Antibody variants against a bacterial acyl CoA binding protein

A phenylalanine stands where a loop meets a helix on the target, a bacterial acyl CoA binding protein. The starting binder, an antibody Fv, gathered several side chains around its ring. Every structure and every change in binding described here was computed, and none was checked by experiment.

Target sequence: MSTLAEQFKTAQEEVVQLNDAPDVQTKLKLYALYKQSSDGDVSGDRPSAINFVAQAKYDAWAKLKGTSNDDAMTQYVALVEELKKNDQ

Starting Fv: VH: QITLKESGPTLVKPTQTLTLTCSFSGFTLNTTDVLVGWIRQPPGKALEWLALINVDDDTAHTTSLKTRLTISKDTSKNQVVLTMTNMDPVDTATYYCARFLIDYFTLSEAFDIWGQGTTVTVSS VL: ELVLTQPPSVSAAPGQKVTISCSGSSSFSWFHTISWYQQLPGTAPKLLIYDNKKRPSGIPDRFSGSKSGTSATLGITGLQTGDEADYYCGTLDDRSAEFVFGGGTELTVL

Folding the sequences together gives this model.
């Protein structure tokens, strides 16, 4: 018996403990869902091209604009549970 | 055999402009995942990141010093240059250049190879 | 702003294990990756650990790294007097594209 917020916090710890790290596209999706859950719609200046990873993270977050915090949390938790299920 | 070496003046006066050159060998700046950066360390204090540059002349600078710092490169010479204006005694430090690698597949980054550093004293 | 906090000093006897913590401010999270640097007295820093737990070639396996969602730990086993150094954690702030170092930890082997 746990709240969505508690599930979200637990998922953040579990994703770091996976034996097989997710591929880059899944990592970007997890990042975007986390940012949408925690901070809402994309904000701040787009990072410079100096670090293309930071830009990719920002752009993935921007694609979720308009998604509610609770919907983003739910998707994040579901994605982490899927990754755990496949993490032998 | 990757090396980086800092060169430039070891003593500057307050208000002067410091120019440091990083000469490197064993790699080139030819892809965006390989960068060169500058880090300084005042005597007895922690490391402080200053700036980064990549092959496309994209740059980043620590916010507190952004108006004083310029980083540039000469790819044909394997050199990166840091310029810092309006030097003050608090800027006395050892200045390092280092290679910065970004790995897109792991979303990780680090300074993997460092120069030996050059000590710059700012004094009247 | 992203800040990494380390204990100022740690000590242990030769042959023992020590851990050095690196705690991030509220903006530091599960998706940040940590690198660790060793600075022997009078020398330049050297990369020990990247991507939280990976060792570059030439770094012995007695150096290990781990990360939780909000903090990271460097572990050193089989301590030798040659391990006396300052140790720094570092991460890239994904918002500002600024690289951030921790304040450093002085390891003494007694």

Numbering is sequential along each chain. Initially, heavy-chain Asp33, Ile102 and Tyr104 lay against that phenylalanine, target Phe52, while light-chain Trp30 and Phe31 covered a patch around target Tyr31.

Trial 1 combined heavy-chain p.Thr59Met + light-chain p.Leu92Lys, replacing residues that only grazed target Ile50 and Asn51, respectively. The variant was a better predicted binder and became the running best. The lysine hydrogen-bonded to the backbone of target Ile50, and heavy-chain Asp58 to target Ser48. These bonds may have secured the target loop, although neither substitution was tested alone.

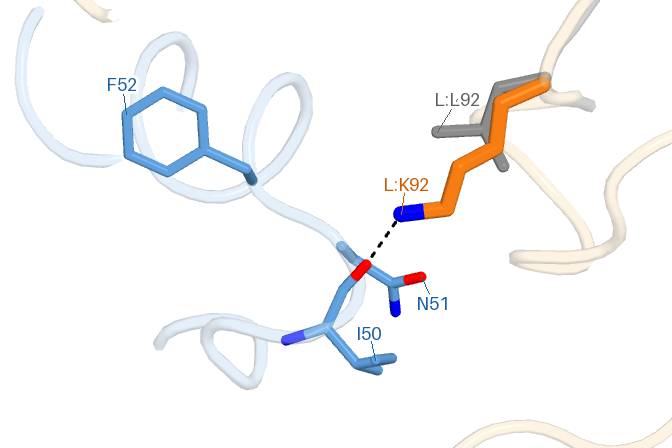
Light-chain p.Leu92Lys near target Ile50, Asn51 and Phe52, with the old binder laid onto the new pose (old side chain gray, new orange, target blue). In every panel, a dashed line is a polar contact in that particular model; a bond that most other predictions lack is treated as absent in the text.

Trial 2 made heavy-chain p.Tyr104Val + p.Glu109Ile. The tyrosine had rested on target Phe52, and the glutamate had brushed Phe52 and Val53. Predicted affinity was lower. Isoleucine packed against target Phe52, but valine only skimmed Gln25, so the added aliphatic contact perhaps could not replace the aromatic one.

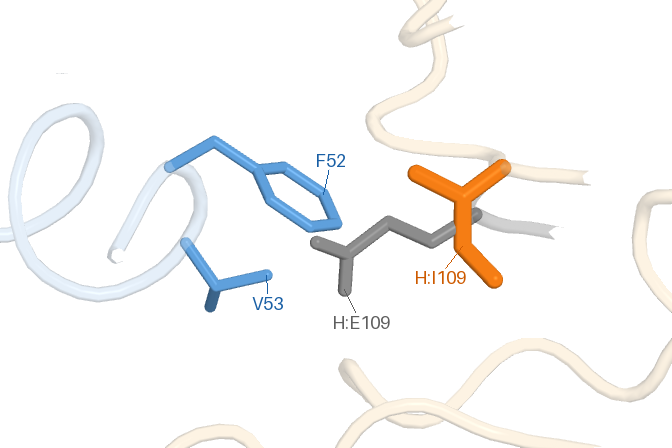
Heavy-chain p.Glu109Ile beside target Phe52 and Val53.

In trial 3, heavy-chain p.Leu52Asp + p.Asp58Asn replaced a leucine at the edge of target Ile50 and an aspartate that contacted Ile50 and hydrogen-bonded to Ser48. This was a far poorer predicted binder. It could not be placed reliably on the target, so its contacts were unknown. A charge near the hydrophobic isoleucine may have been costly.

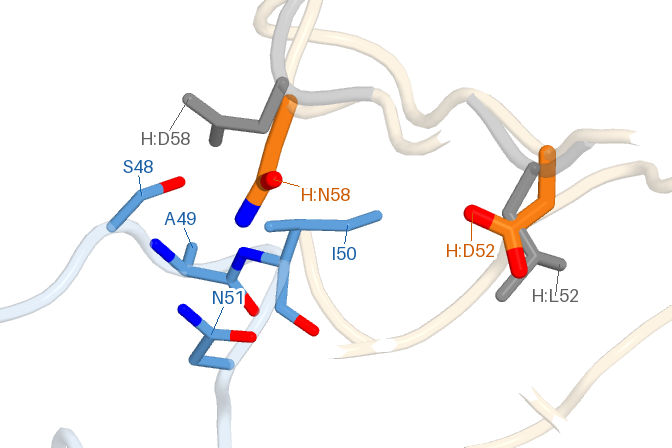
Heavy-chain p.Leu52Asp + p.Asp58Asn laid onto the earlier pose, near target Ser48 through Asn51.

Trial 4 introduced heavy-chain p.Tyr104Arg + light-chain p.Lys92Phe, where tyrosine had met target Phe52 and lysine the Ile50 backbone. The pair was predicted to stabilize the complex and was carried forward. Arginine hydrogen-bonded to target Gln55 and the Ala49 backbone, while phenylalanine settled against Asn51 and Phe52. The chains had effectively traded aromatic and polar roles, plausibly giving a better fit.

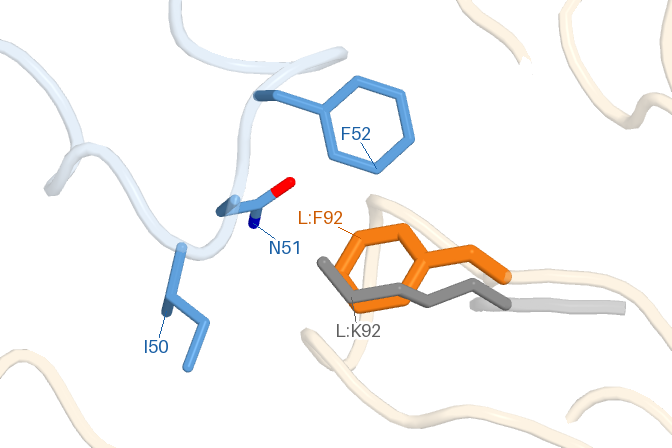
Light-chain p.Lys92Phe with target Ile50, Asn51 and Phe52.

Trial 5 tested heavy-chain p.Phe105Leu + light-chain p.Phe31Glu. The heavy-chain ring had grazed target Val24, while the light-chain ring by now sat among target Lys27, Leu28, Tyr31, Val53 and Lys57. The variant underperformed the running best in silico. The leucine backbone bonded to target Gln25, and glutamate formed a salt bridge with Lys57 but kept packing only against Val53. An ion pair probably could not repay the lost hydrophobic burial.

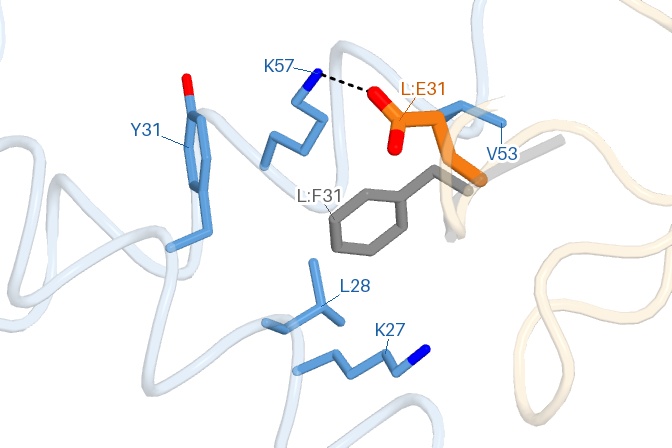
Light-chain p.Phe31Glu among target Lys27, Leu28, Tyr31, Val53 and Lys57.

Trial 6 joined heavy-chain p.Leu35Gly + p.Phe105Asp + light-chain p.Ser96Asn. The leucine had leaned on target Ile50, the phenylalanine had brushed Val24, and the serine had no lasting partner. Predicted affinity was essentially unchanged, and the running best stayed. Aspartate still brushed target Val24, while the other two made no steady contact. Heavy-chain Thr32, Asn54 and Asp58 gained contacts with the target loop, possibly compensating.

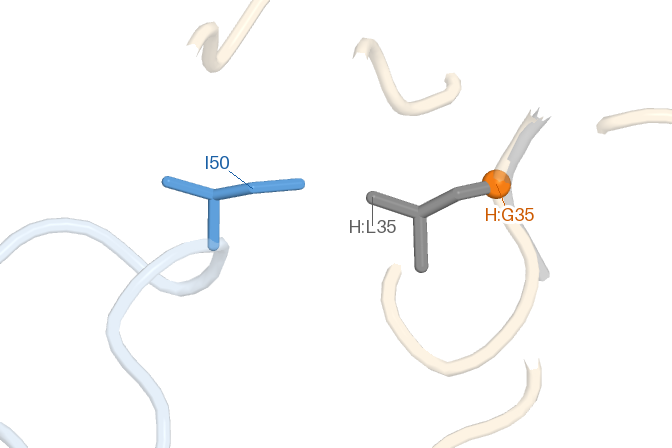
Heavy-chain p.Leu35Gly beside target Ile50.

Trial 7 made heavy-chain p.Asp58Glu + p.Ile102Gly. The aspartate had lightly touched target Ser48 through Ile50, and the isoleucine had pressed against Phe52. The variant was expected to bind about equally well and was not kept. The longer glutamate packed along the target loop, hydrogen-bonding to Ser48 and the Ala49 backbone, whereas glycine hardly reached Phe52. Gain and loss may have cancelled.

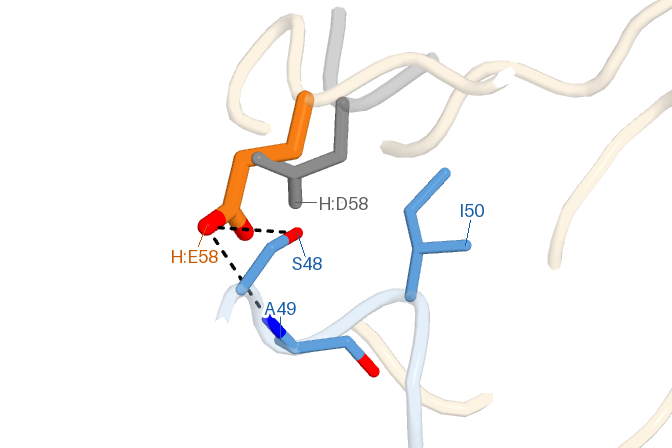
Heavy-chain p.Asp58Glu with target Ser48, Ala49 and Ile50.

In trial 8, heavy-chain p.Leu35Phe + p.Arg104Gly + p.Glu109Asp replaced the leucine on target Ile50, the arginine bonded to Ala49 and Gln55, and the glutamate on Phe52. Predicted affinity was much lower. Phenylalanine and aspartate kept their predecessors' partners, but glycine lost both hydrogen bonds. Glycine may also have loosened CDR-H3, though its share of the decline was not isolated.

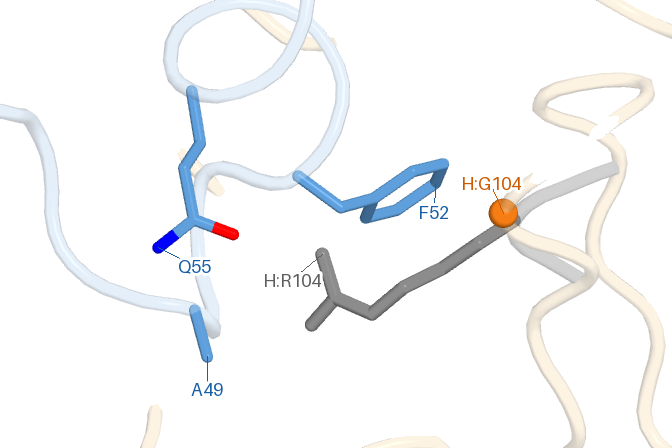
Heavy-chain p.Arg104Gly with target Ala49, Phe52 and Gln55.

Trial 9 combined heavy-chain p.Met59Thr + p.Ala60Leu + p.Glu109Ser. Methionine had skimmed target Ile50, alanine had packed against it, and glutamate had lain on Phe52. The variant outperformed the running best in silico and replaced it. All three positions kept their partners, although heavy-chain Arg104 lost its bond to target Gln55. Leucine plausibly covered target Ile50 more fully, while serine removed a charge from beside the Phe52 ring.

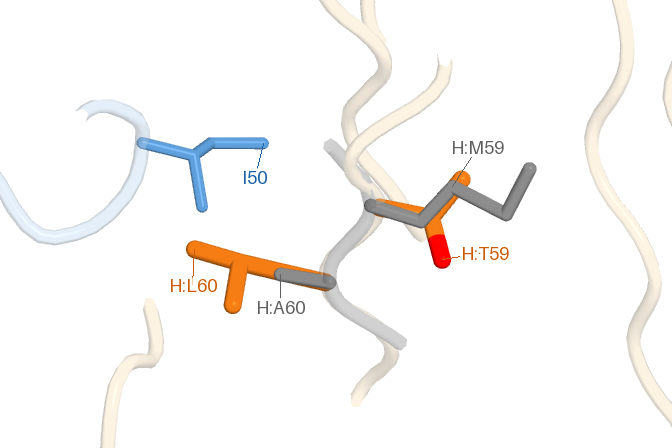
Heavy-chain p.Met59Thr + p.Ala60Leu beside target Ile50.

Trial 10 tested heavy-chain p.Thr106Ser + p.Ser109Ala, at residues that grazed target Val24 and rested on Phe52, respectively. Predicted affinity held level, and the running best stood. The contacts were also unchanged, suggesting that neither the threonine methyl nor the serine hydroxyl mattered much.

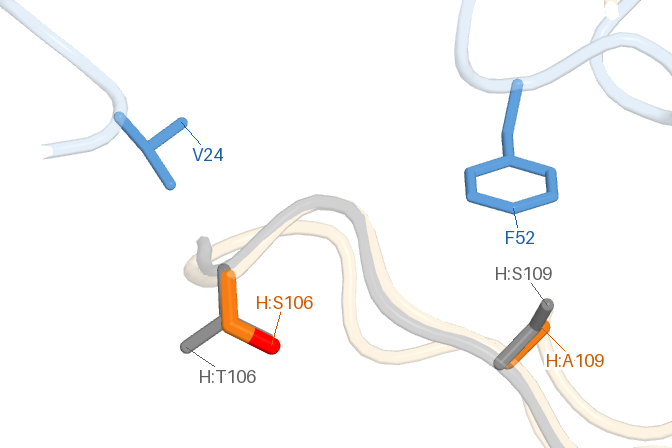
Heavy-chain p.Thr106Ser + p.Ser109Ala with target Val24 and Phe52.

Trial 11 introduced heavy-chain p.Asn54Asp + light-chain p.Phe92Gly + p.Ala97Glu. Asparagine had brushed target Ile50, phenylalanine had covered Asn51 and Phe52, and alanine had just reached Asn51. This was a comparable predicted binder and was not adopted. Aspartate remained peripheral and glycine lost contact, but glutamate hydrogen-bonded to target Asn51 and heavy-chain Leu107 met target Phe52. Together these may have stood in for the ring.

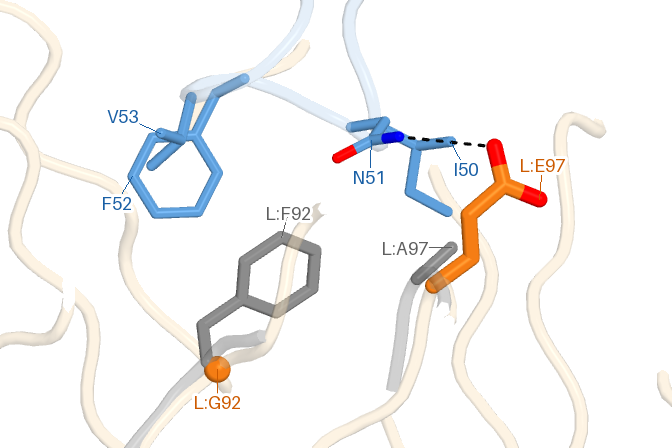
Light-chain p.Phe92Gly + p.Ala97Glu near target Ile50 through Val53.

Trial 12 paired heavy-chain p.Asn54Gly + light-chain p.Phe31Tyr, changing the asparagine bordering target Ile50 and the ring nestled among Lys27, Leu28, Tyr31, Val53 and Lys57. The result was expected to be a weaker binder. Glycine still bordered target Ile50, but the new tyrosine retained only Lys57. Its hydroxyl may have been too polar or bulky for that pocket.

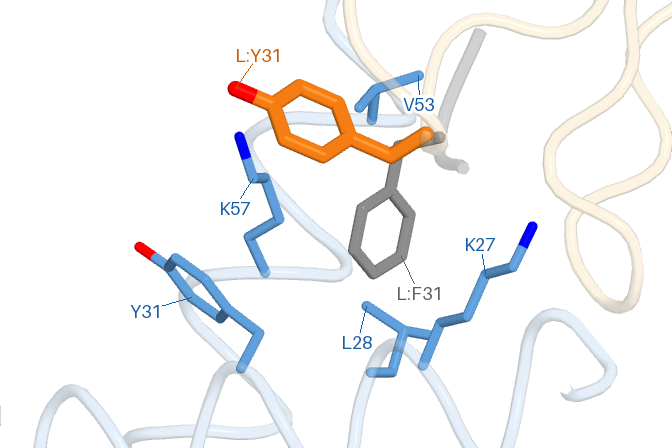
Light-chain p.Phe31Tyr among target Lys27, Leu28, Tyr31, Val53 and Lys57.

Trial 13 made heavy-chain p.Arg104Leu + light-chain p.Trp30Leu. Arginine had bonded to the target Ala49 backbone, and tryptophan had spanned Val15, Ala21, Pro22, Lys27 and Leu30. The substitutions were predicted to destabilize the complex. The heavy-chain leucine merely grazed target Phe52, and the light-chain leucine held only target Lys27, through packing and its own backbone hydrogen bond. Leucine was probably too small to replace the broad indole.

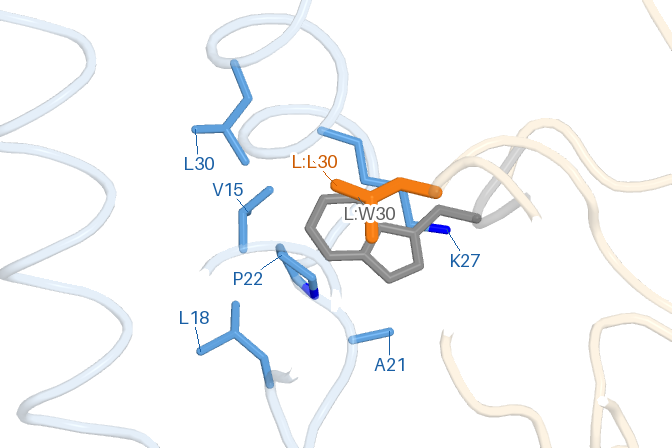
Light-chain p.Trp30Leu with target Val15, Ala21, Pro22, Lys27 and Leu30.

Trial 14 joined heavy-chain p.Leu52Lys + p.Asp58Gly + p.Ser109Asn. Leucine had skimmed target Ile50, aspartate had lain against it, and serine had met Phe52. A poorer predicted binder resulted. Lysine now packed against target Ile50, glycine scarcely reached it, and asparagine stayed on Phe52, while heavy-chain Leu107 lost target Leu28. As in trial 3, charge beside the isoleucine was a possible cause.

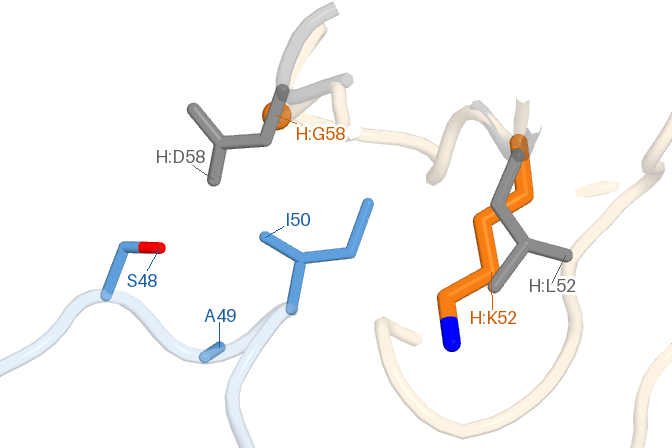
Heavy-chain p.Leu52Lys + p.Asp58Gly near target Ser48, Ala49 and Ile50.

In trial 15, heavy-chain p.Asp58Ser + p.Arg104Asn altered residues contacting target Ile50 and the Ala49 backbone. The variant roughly matched the running best in silico without displacing it. Serine stayed on target Ile50, joined by heavy-chain Asn54, while the new asparagine only brushed target Phe52. The arginine's hydrogen bond thus appeared dispensable here.

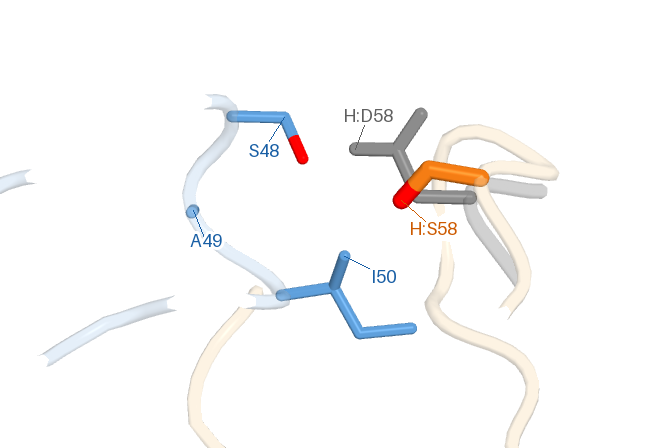
Heavy-chain p.Asp58Ser with target Ser48, Ala49 and Ile50.

Trial 16 tested heavy-chain p.Leu52Ala + p.Ser108Asp + light-chain p.Trp30Tyr. Leucine and serine had lightly touched target Ile50 and Phe52, respectively, and tryptophan had covered its broad patch around Lys27. Predicted affinity was lower. The heavy-chain replacements remained marginal contacts, and tyrosine kept only target Lys27, again suggesting that a smaller side chain left too much uncovered.

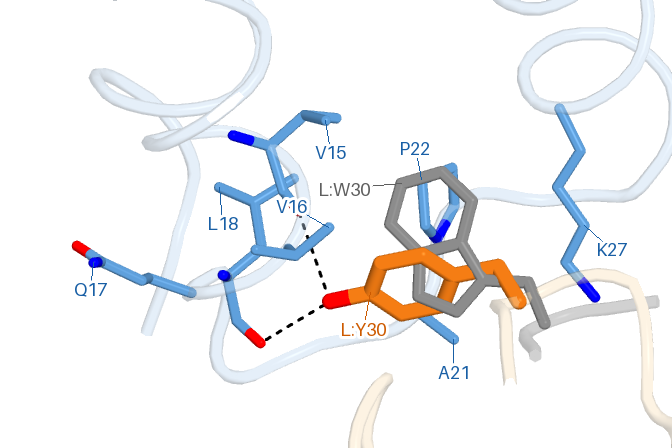
Light-chain p.Trp30Tyr near target Val15, Ala21, Pro22 and Lys27.

The overall best was the trial 9 variant, a far better predicted binder than the start. It carried heavy-chain p.Ala60Leu + p.Tyr104Arg + p.Glu109Ser + light-chain p.Leu92Phe, and its interface was modelled with confidence.

Final Fv: VH: QITLKESGPTLVKPTQTLTLTCSFSGFTLNTTDVLVGWIRQPPGKALEWLALINVDDDTLHTTSLKTRLTISKDTSKNQVVLTMTNMDPVDTATYYCARFLIDRFTLSSAFDIWGQGTTVTVSS VL: ELVLTQPPSVSAAPGQKVTISCSGSSSFSWFHTISWYQQLPGTAPKLLIYDNKKRPSGIPDRFSGSKSGTSATLGITGLQTGDEADYYCGTFDDRSAEFVFGGGTELTVL

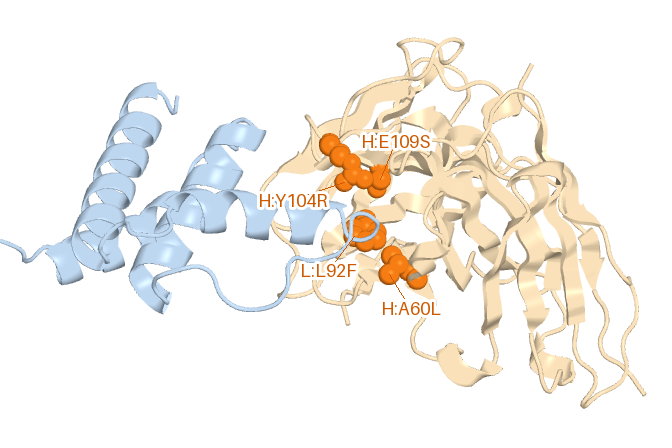
The final complex, with the target pale blue, the binder pale orange and side chains that differ from the start as orange spheres.

The predictions favored tryptophan at light-chain 30 and phenylalanine at light-chain 31, spread over the nonpolar surfaces around target Lys27 and Leu28, with heavy-chain Leu107 alongside. Every variant replacing either ring fared worse, though each carried other substitutions. Around target Ile50, they favored leucines at heavy-chain 52 and 60. Around target Phe52, they favored a small, uncharged serine or alanine at heavy-chain 109 and phenylalanine at light-chain 92, although that ring seemed replaceable when neighbors took over its contacts.

Polar contacts completed the modelled interface, including an untested salt bridge from light-chain Asp94 to target Lys57. Heavy-chain 104 did best in variants with arginine or asparagine, and heavy-chain 58 accommodated aspartate, glutamate or serine. The predictions argued against charge at heavy-chain 52, glycine or aliphatic residues at heavy-chain 104, and giving up broad aromatic packing for a new salt bridge.